Redesigning a minibinder against a bacterial STAS/SEC14 domain-containing protein

The target is a bacterial STAS/SEC14 domain-containing protein: MEPVRFEKHKGRDILIVDVASGKDQAEGIAILERGEQVIKAQAPKSVLLVTNVGELRYDVNGVEAMKNYSNAITPYVRASTVLGVGGIKRVILRTITRLTGRNIMPFDDMERAKDWLAAQP

The starting minibinder: MTNEEKIKAVKKIQQELINLVFAILIEIIKKAQYDEQNKEAIRQMEEVDEPAAKIYNKLQAIIDELKAEM

Computed backbone of the complex, before any changes:
């Protein structure tokens, strides 16, 4: 399954950026960068997004990659969810959320994240 | 300075704040040896995040006020 893909869910197109499908840290960062490029090709404020960061290690490179991703995609995202956030990742997410003004909803489950996104206006 | 120029200057300060905050968070993570469950590191990161968010929001209020005057 492609790590960066659109899925139709309850009549809505939802973009999945599945960083957790990467086999290592470098592949996970490359998936984020691919997701960034796909998102930047979309209309402003149009993307319903799931980002799954479950296996991304939040070392220097991982934190920088997430910061750059979040900054770059903000103008294009209508609503955003994240999977795989705990511990230090939770504080990083909260910092990104507070400092960019984005509303990023954490979920434990892909289907619940997609359901929430499909219900957004 | 025009309001547009003032807004650009305040936005630049916001970006500098974001960059500084993440540099500090990275150093805390490094000191915790990347242990994502280190509760002291999490507490230290939250101590940075809270005041940074307050400063960011004050800068945003200035931007919003300048936009309202245009």
């Amino acid at each position: 399954m492609e790590p960066v893909r659109f899925e139709k869910h309850k009549g809505r197109d939802i973009l999945i950026v599945d960083v957790a499908s990467g086999k290592d840290q470098a592949e996970g960062i490359a998936i984020l960068e691919r997701g960034e490029q796909v998102i930047k090709a979309q209309a402003p404020k149009s993307v319903l997004l799931v980002t799954n960061v479950g296996e991304l290690r939040y070392d220097v490179n991982g934190v920088e990659a997430m910061k750059n991703y979040s900054n770059a995609i903000t103008p294009y995202v209508r609503a955003s969810t994240v999977l795989g956030v705990g511990g230090i990742k939770r504080v990083i997410l909260r910092t990104i959320t507070r400092l960019t003004g984005r509303n990023i909803m954490p979920f434990d489950d892909m289907e619940r994240a997609k359901d929430w996104l499909a219900a957004q206006p | 300075m025009t309001n547009e120029e003032k807004i650009k200057a305040v936005k630049k300060i916001q970006q500098e704040l974001i960059n500084l905050v993440f540099a500090i968070l990275i150093e805390i993570i490094k000191k915790a040896q990347y242990d994502e469950q280190n509760k002291e590191a999490i507490r230290q990161m939250e101590e940075v995040d809270e005041p940074a968010a307050k400063i960011y929001n004050k800068l945003q209020a200035i931007i919003d006020e300048l936009k309202a005057e245009m």

All structures and binding outcomes here are computed rather than measured.

Q: In the binder's second helix, Met45 rests against target Ile88, Val91 and Ile92, while Asp49 salt-bridges target Arg94 and Arg98 and hydrogen-bonds to Thr95. Do Met45→Leu and Asp49→Tyr leave predicted binding intact?

A: No, they impair it, and no reliable complex emerges. Lost charge pairing may contribute, but either replacement could be responsible.

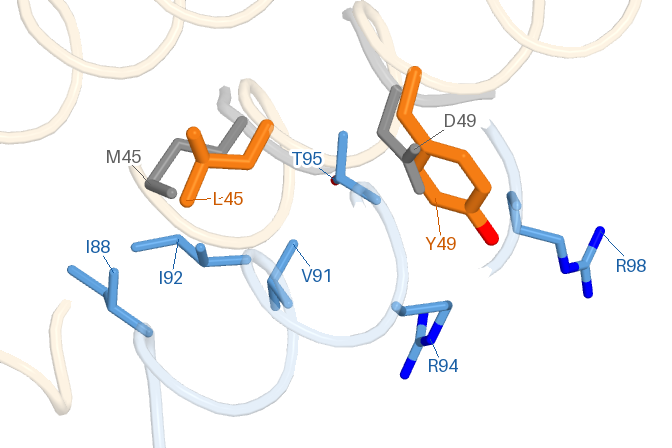
Met45→Leu and Asp49→Tyr, with old side chains gray, new ones orange, and target residues including Ile88, Arg94 and Arg98 blue. The close-ups each come from a single predicted structure, whose polar contacts are dashed; the description keeps to bonds found in a majority of the models.

Q: Ile26, in the binder's first helix, touches target Val60 and Val63. Is the binder worse after Ile26→Gln?

A: Yes, it is predicted to bind worse, and its placement becomes uncertain. A polar amide probably suits these greasy valines poorly.

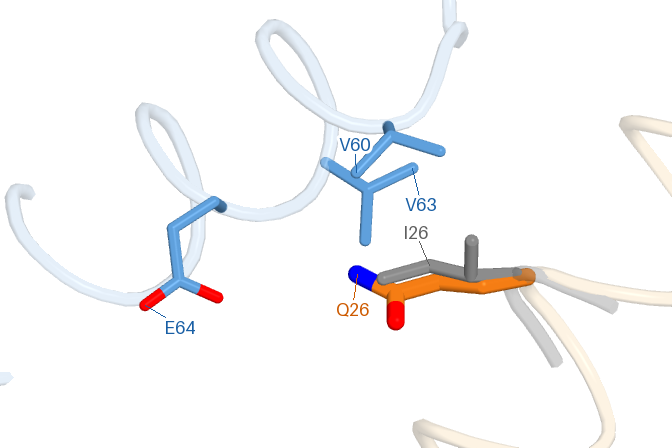
Ile26→Gln beside target Val60, Val63 and Glu64.

Q: The binder's loop residue Glu36 hydrogen-bonds to the target backbone at Tyr58 and Ile88 and salt-bridges Lys89. Its second-helix Ile42 touches target Gly87 and Ile88. Is Glu36→Ser with Ile42→Lys enhancing, neutral or detrimental?

A: Detrimental to predicted affinity, with no dependable binding arrangement. Removing a salt bridge and putting charge against a nonpolar patch are both plausible causes.

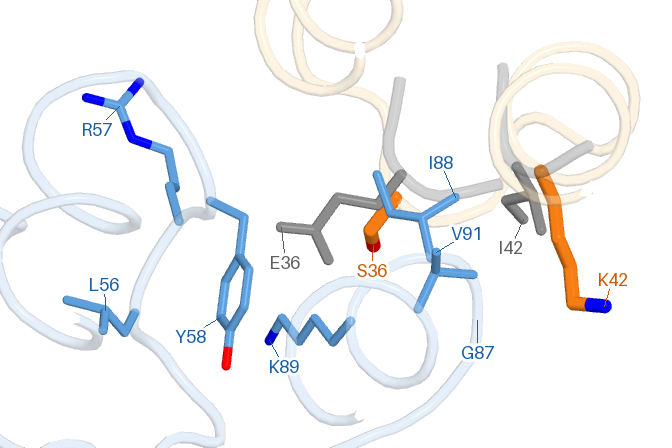
Glu36→Ser and Ile42→Lys near target Tyr58, Gly87, Ile88 and Lys89.

Q: The binder's first-helix Ile18 touches only target Leu99. If I introduce Ile18→Phe, does predicted binding go down?

A: No, it goes up, and this variant becomes the running best. The ring keeps target Leu99 and reaches Lys67, Asn71, Ile96 and Thr100, apparently filling space that isoleucine leaves open. Binder Glu50 also gains a salt bridge to target Arg98.

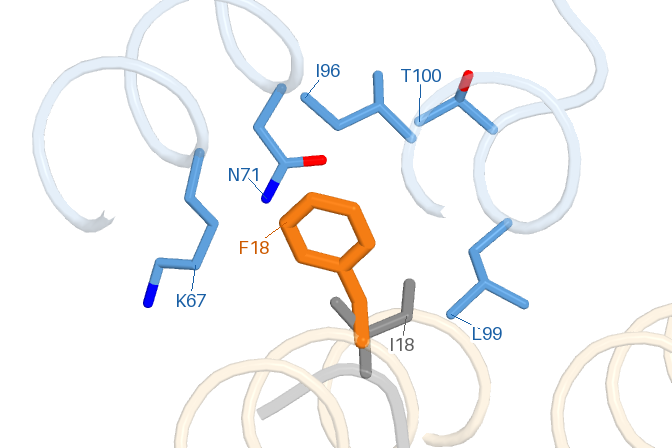
Ile18→Phe among target Lys67, Asn71, Ile96, Leu99 and Thr100.

Q: Next door, binder Asn19 only grazes target Lys67. Is the Asn19→Leu variant worse than the running best?

A: Yes, it is predicted to bind worse and cannot be placed with confidence. Such a faint original contact does not explain the loss.

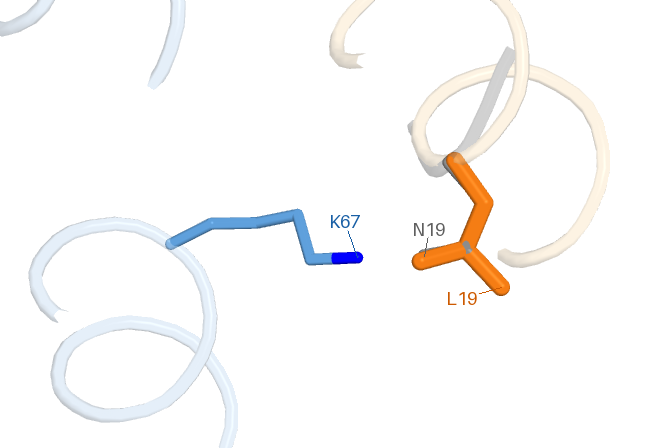
Asn19→Leu near target Lys67, with the variant overlaid on the earlier design's pose.

Q: Binder Phe18 sits between target Lys67 and Leu99, the binder's loop Gln37 brushes target Gly87, and its second-helix Tyr56 touches target Leu99 and Thr100. Do Phe18→Met, Gln37→Tyr and Tyr56→Arg leave predicted binding intact?

A: Yes, and they improve it greatly, so all three are carried forward. Met18 retains target Asn71, Leu99 and Thr100, Tyr37 covers target Gly86 and Gly87, and Arg56 hydrogen-bonds to the target backbone at Leu99 and Thr100. This variant alone cannot apportion the credit.

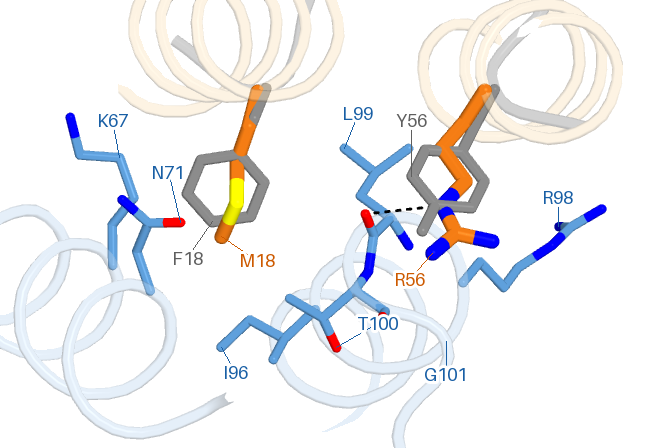
Phe18→Met and Tyr56→Arg around target Asn71, Leu99 and Thr100.

Q: Binder Tyr37 now lies over target Gly86 and Gly87. Is the reversal Tyr37→Gln enhancing, neutral or detrimental?

A: Detrimental to modelled affinity. Gln37 makes no lasting contact, so tyrosine contributes in its own right. Glycines leave the backbone exposed, which probably gives a flat ring a good resting place.

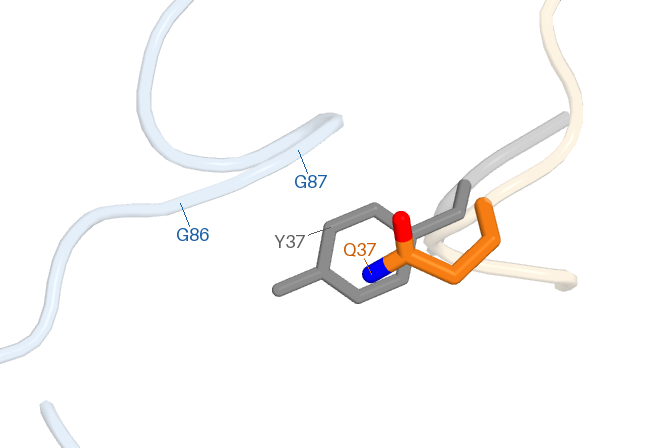
Tyr37→Gln beside target Gly86 and Gly87.

Q: The binder's first-helix Leu25 meets target Ile92 and Thr95. If I introduce Leu25→Thr, does predicted binding go down?

A: Yes, it drops. Thr25 hardly reaches target Ile92, suggesting that it is too short to fill this space.

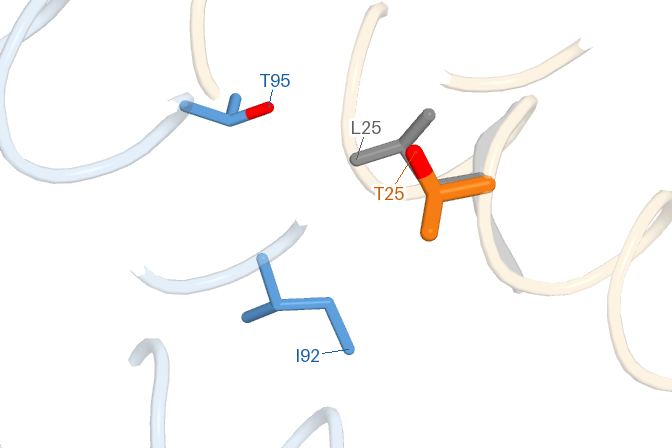
Leu25→Thr beside target Ile92 and Thr95.

Q: Binder Met18 touches target Asn71, Leu99 and Thr100, Tyr37 covers the target's glycines, and Asp49 pairs with target Arg94 and Arg98. Do Met18→Phe, Tyr37→Asn and Asp49→Leu leave predicted binding intact?

A: Yes, essentially untouched, and the running best stays. Phe18 makes broader contact, Asn37 loses the glycines, and Leu49 trades salt bridges for packing against target Arg94, Thr95 and Leu99. Gains and losses may cancel.

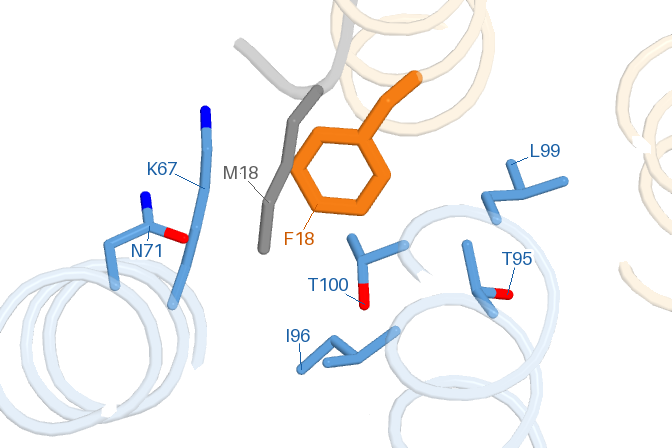
Met18→Phe among target Lys67, Thr95, Ile96, Leu99 and Thr100.

Q: Binder Leu25 still lies against target Ile92 and Thr95. Is the Leu25→Tyr variant worse than the running best?

A: No, it is predicted to bind better, and the replacement is kept. Tyr25 preserves both contacts and adds a hydrogen bond to target Thr95. A large ring bearing a hydroxyl seems to suit this partly greasy, partly polar spot.

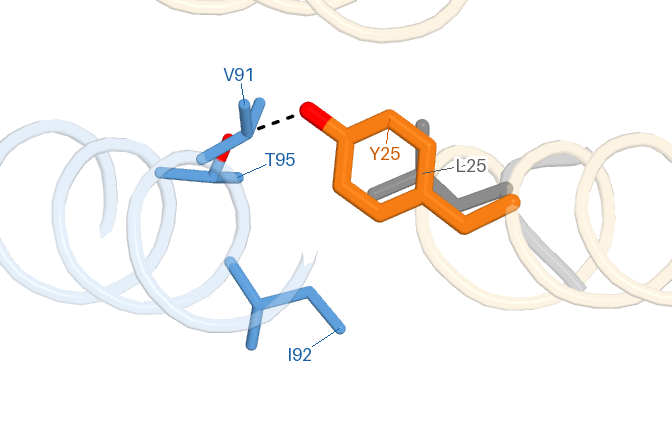
Leu25→Tyr beside target Val91, Ile92 and Thr95.

Q: Binder Glu36 holds the target backbone at Tyr58 and Ile88 and pairs with Lys89. Is Glu36→Met enhancing, neutral or detrimental?

A: Detrimental to predicted affinity. Met36 touches target Tyr58 and keeps the backbone-to-backbone bond with Ile88, but the salt bridge and the hydrogen bond to Tyr58 disappear. The carboxylate therefore appears to matter.

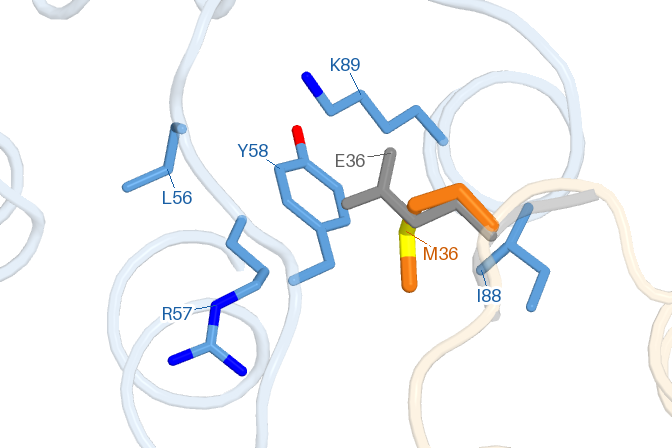
Glu36→Met near target Tyr58, Ile88 and Lys89.

Q: Binder Met18 contacts target Asn71, Leu99 and Thr100, while Lys39, early in the binder's second helix, has no stable target partner. If I introduce Met18→Phe and Lys39→Pro, does predicted binding go down?

A: No, it goes up, and both join the running best. Phe18 adds target Lys67 and Ile96. Pro39 stays off the target but might stiffen the start of its helix. Either replacement, or both, could account for the gain.

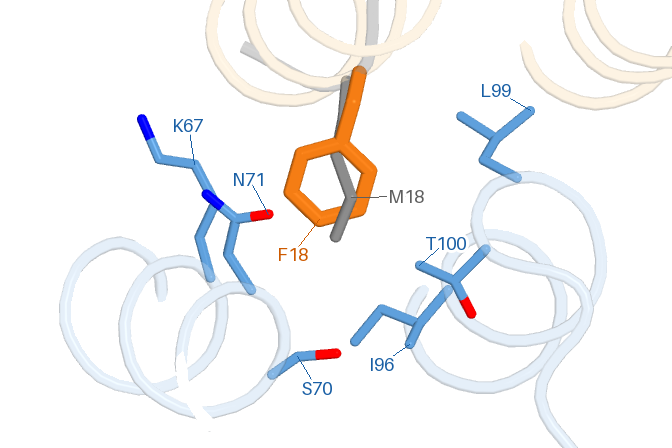
Met18→Phe among target Lys67, Asn71, Ile96, Leu99 and Thr100.

Q: Binder Asn19 is in glancing contact with target Lys67. Does Asn19→Asp leave predicted binding intact?

A: Yes, essentially unchanged, so Asn19 stays. Asp19 forms a salt bridge to target Lys67, but the cost of stripping water from the charges may offset the attraction.

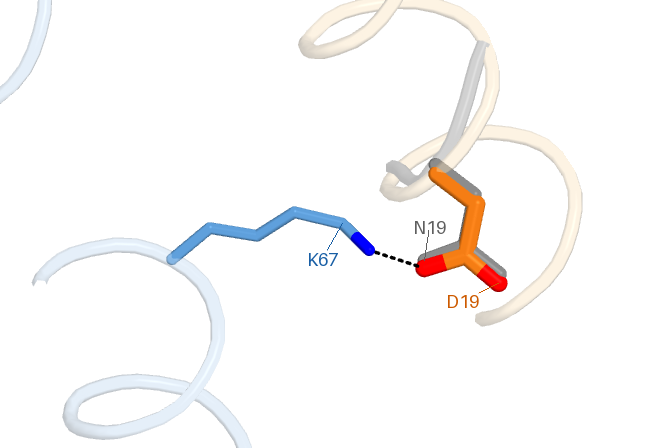
Asn19→Asp beside target Lys67.

Q: The binder's first-helix Gln15 hydrogen-bonds to target Asn71, Ile42 touches target Gly87, and Arg56 bonds to the backbone of target Leu99. Is the binder worse after Gln15→Glu, Ile42→Ala and Arg56→Lys?

A: Yes, it is predicted to bind worse. Glu15 loses its partner, Ala42 only skims target Ile88 and Val91, and Lys56 touches target Leu99 without the hydrogen bond. Any of these losses could matter.

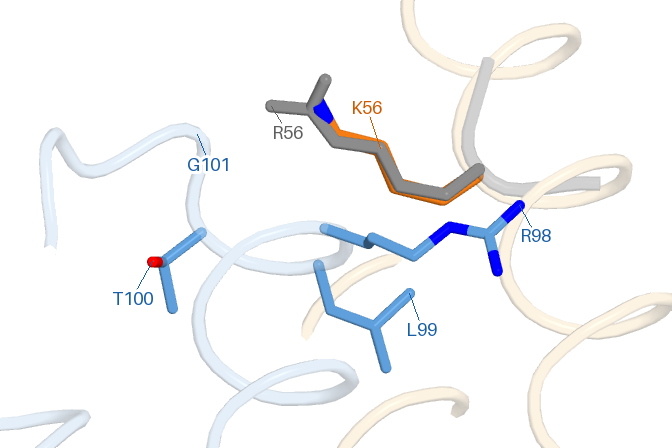
Arg56→Lys near target Arg98, Leu99, Thr100 and Gly101.

Q: Binder Glu36 engages target Tyr58, Ile88 and Lys89, and the binder's second-helix Glu46 leans on target Val91. Is Glu36→Phe with Glu46→Met enhancing, neutral or detrimental?

A: Strongly detrimental to predicted affinity. Phe36 touches target Arg57, Tyr58 and Lys89, and Met46 touches target Val91 and Arg94. Packing again seems a poor substitute for Glu36's polar bonds, although Met46 may share the blame.

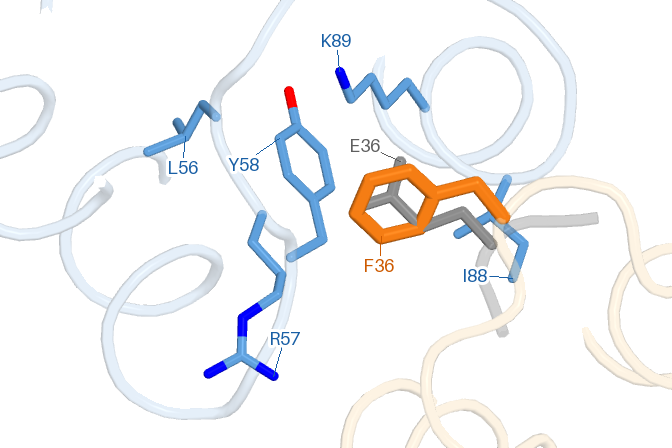
Glu36→Phe near target Arg57, Tyr58, Ile88 and Lys89.

Q: The binder's first-helix Val21 sits against target Leu99. If I introduce Val21→Gln, does predicted binding go down?

A: Yes, it drops. Gln21 hydrogen-bonds to target Thr95 but leaves Leu99, and binder Phe18 loses target Ile96 and Thr100. The new bond apparently cannot repay the disturbed packing.

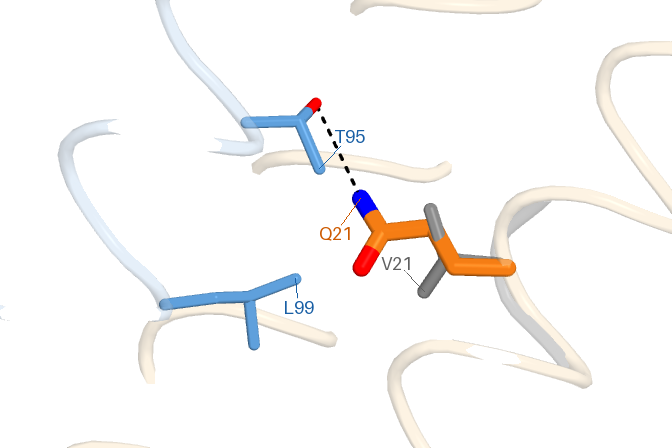
Val21→Gln beside target Thr95 and Leu99.

Q: In the binder's second helix, Glu50 salt-bridges target Arg98 and Arg56 bonds to the backbone of target Leu99. Do Glu50→Asn and Arg56→Gln leave predicted binding intact?

A: Yes, it stays about the same, and neither is kept. Asn50 hydrogen-bonds to target Arg94 and Arg98, while Gln56 preserves the backbone bond. Hydrogen bonding may be enough at these positions, even without charge.

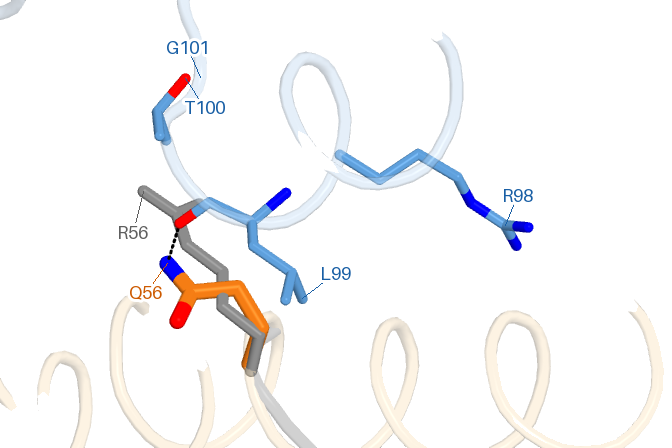
Arg56→Gln near target Arg98, Leu99, Thr100 and Gly101.

Q: The binder's first-helix Ile29 touches target Ile88, and Arg56 holds the backbone of target Leu99. Is the variant with Ile29→Phe and Arg56→Tyr worse than the running best?

A: Yes, it is predicted to bind far worse. Phe29 adds target Tyr58, Asp59 and Val63, while Tyr56 touches target Leu99 without a hydrogen bond. Binder Met45 also loses target Ile92. Crowding by Phe29, the missing bond, or both could be responsible.

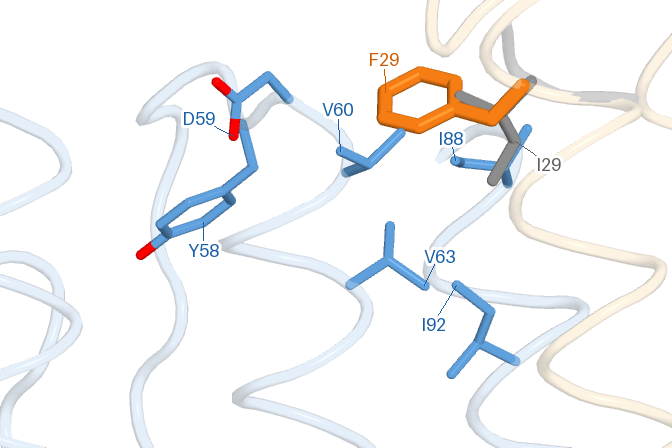
Ile29→Phe among target Tyr58, Asp59, Val63 and Ile88.

The overall best design carries Ile18→Phe, Leu25→Tyr, Gln37→Tyr, Lys39→Pro and Tyr56→Arg, and is predicted to bind far better than the starting design, with a confidently modelled interface.

Its sequence: MTNEEKIKAVKKIQQELFNLVFAIYIEIIKKAQYDEYNPEAIRQMEEVDEPAAKIRNKLQAIIDELKAEM

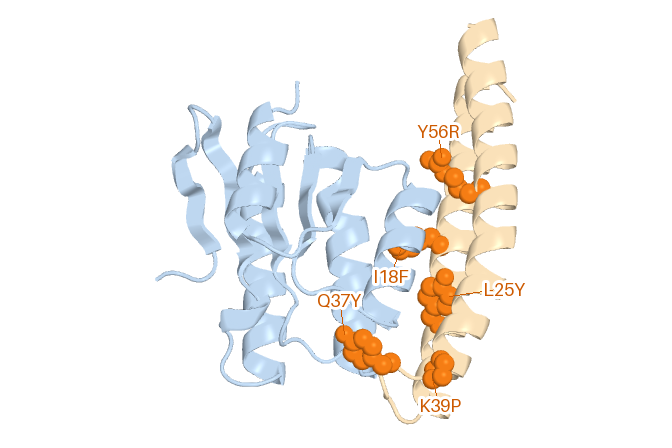
The final complex, with the target pale blue, the binder pale orange, and side chains that differ from the start as orange spheres.

Against this target, the predictions favor a largely nonpolar face on the binder's first helix. Aromatic Phe18, Phe22 and Tyr25 cover the target surface around Ile92, Ile96 and Leu99, supported by the binder's aliphatic Val21, Ile26 and Ile29. In the binder's loop, they favor Glu36 for the target's Tyr58 backbone and Lys89, and Tyr37 over target Gly86 and Gly87.

On the second helix, the favored design sets Met45 against the target's Ile88 patch, acids at 49 and 50 opposite target Arg94 and Arg98, and a hydrogen-bond donor at 56 by the backbone of target Leu99. Those binder charges appear negotiable, at least in combined replacements.

The predictions disfavor glutamine at binder positions 21 and 26, a short side chain at 25, leucine at 19, loss of the carboxylate at 36, and possibly extra bulk at 29. An added contact or salt bridge does not by itself guarantee better predicted binding.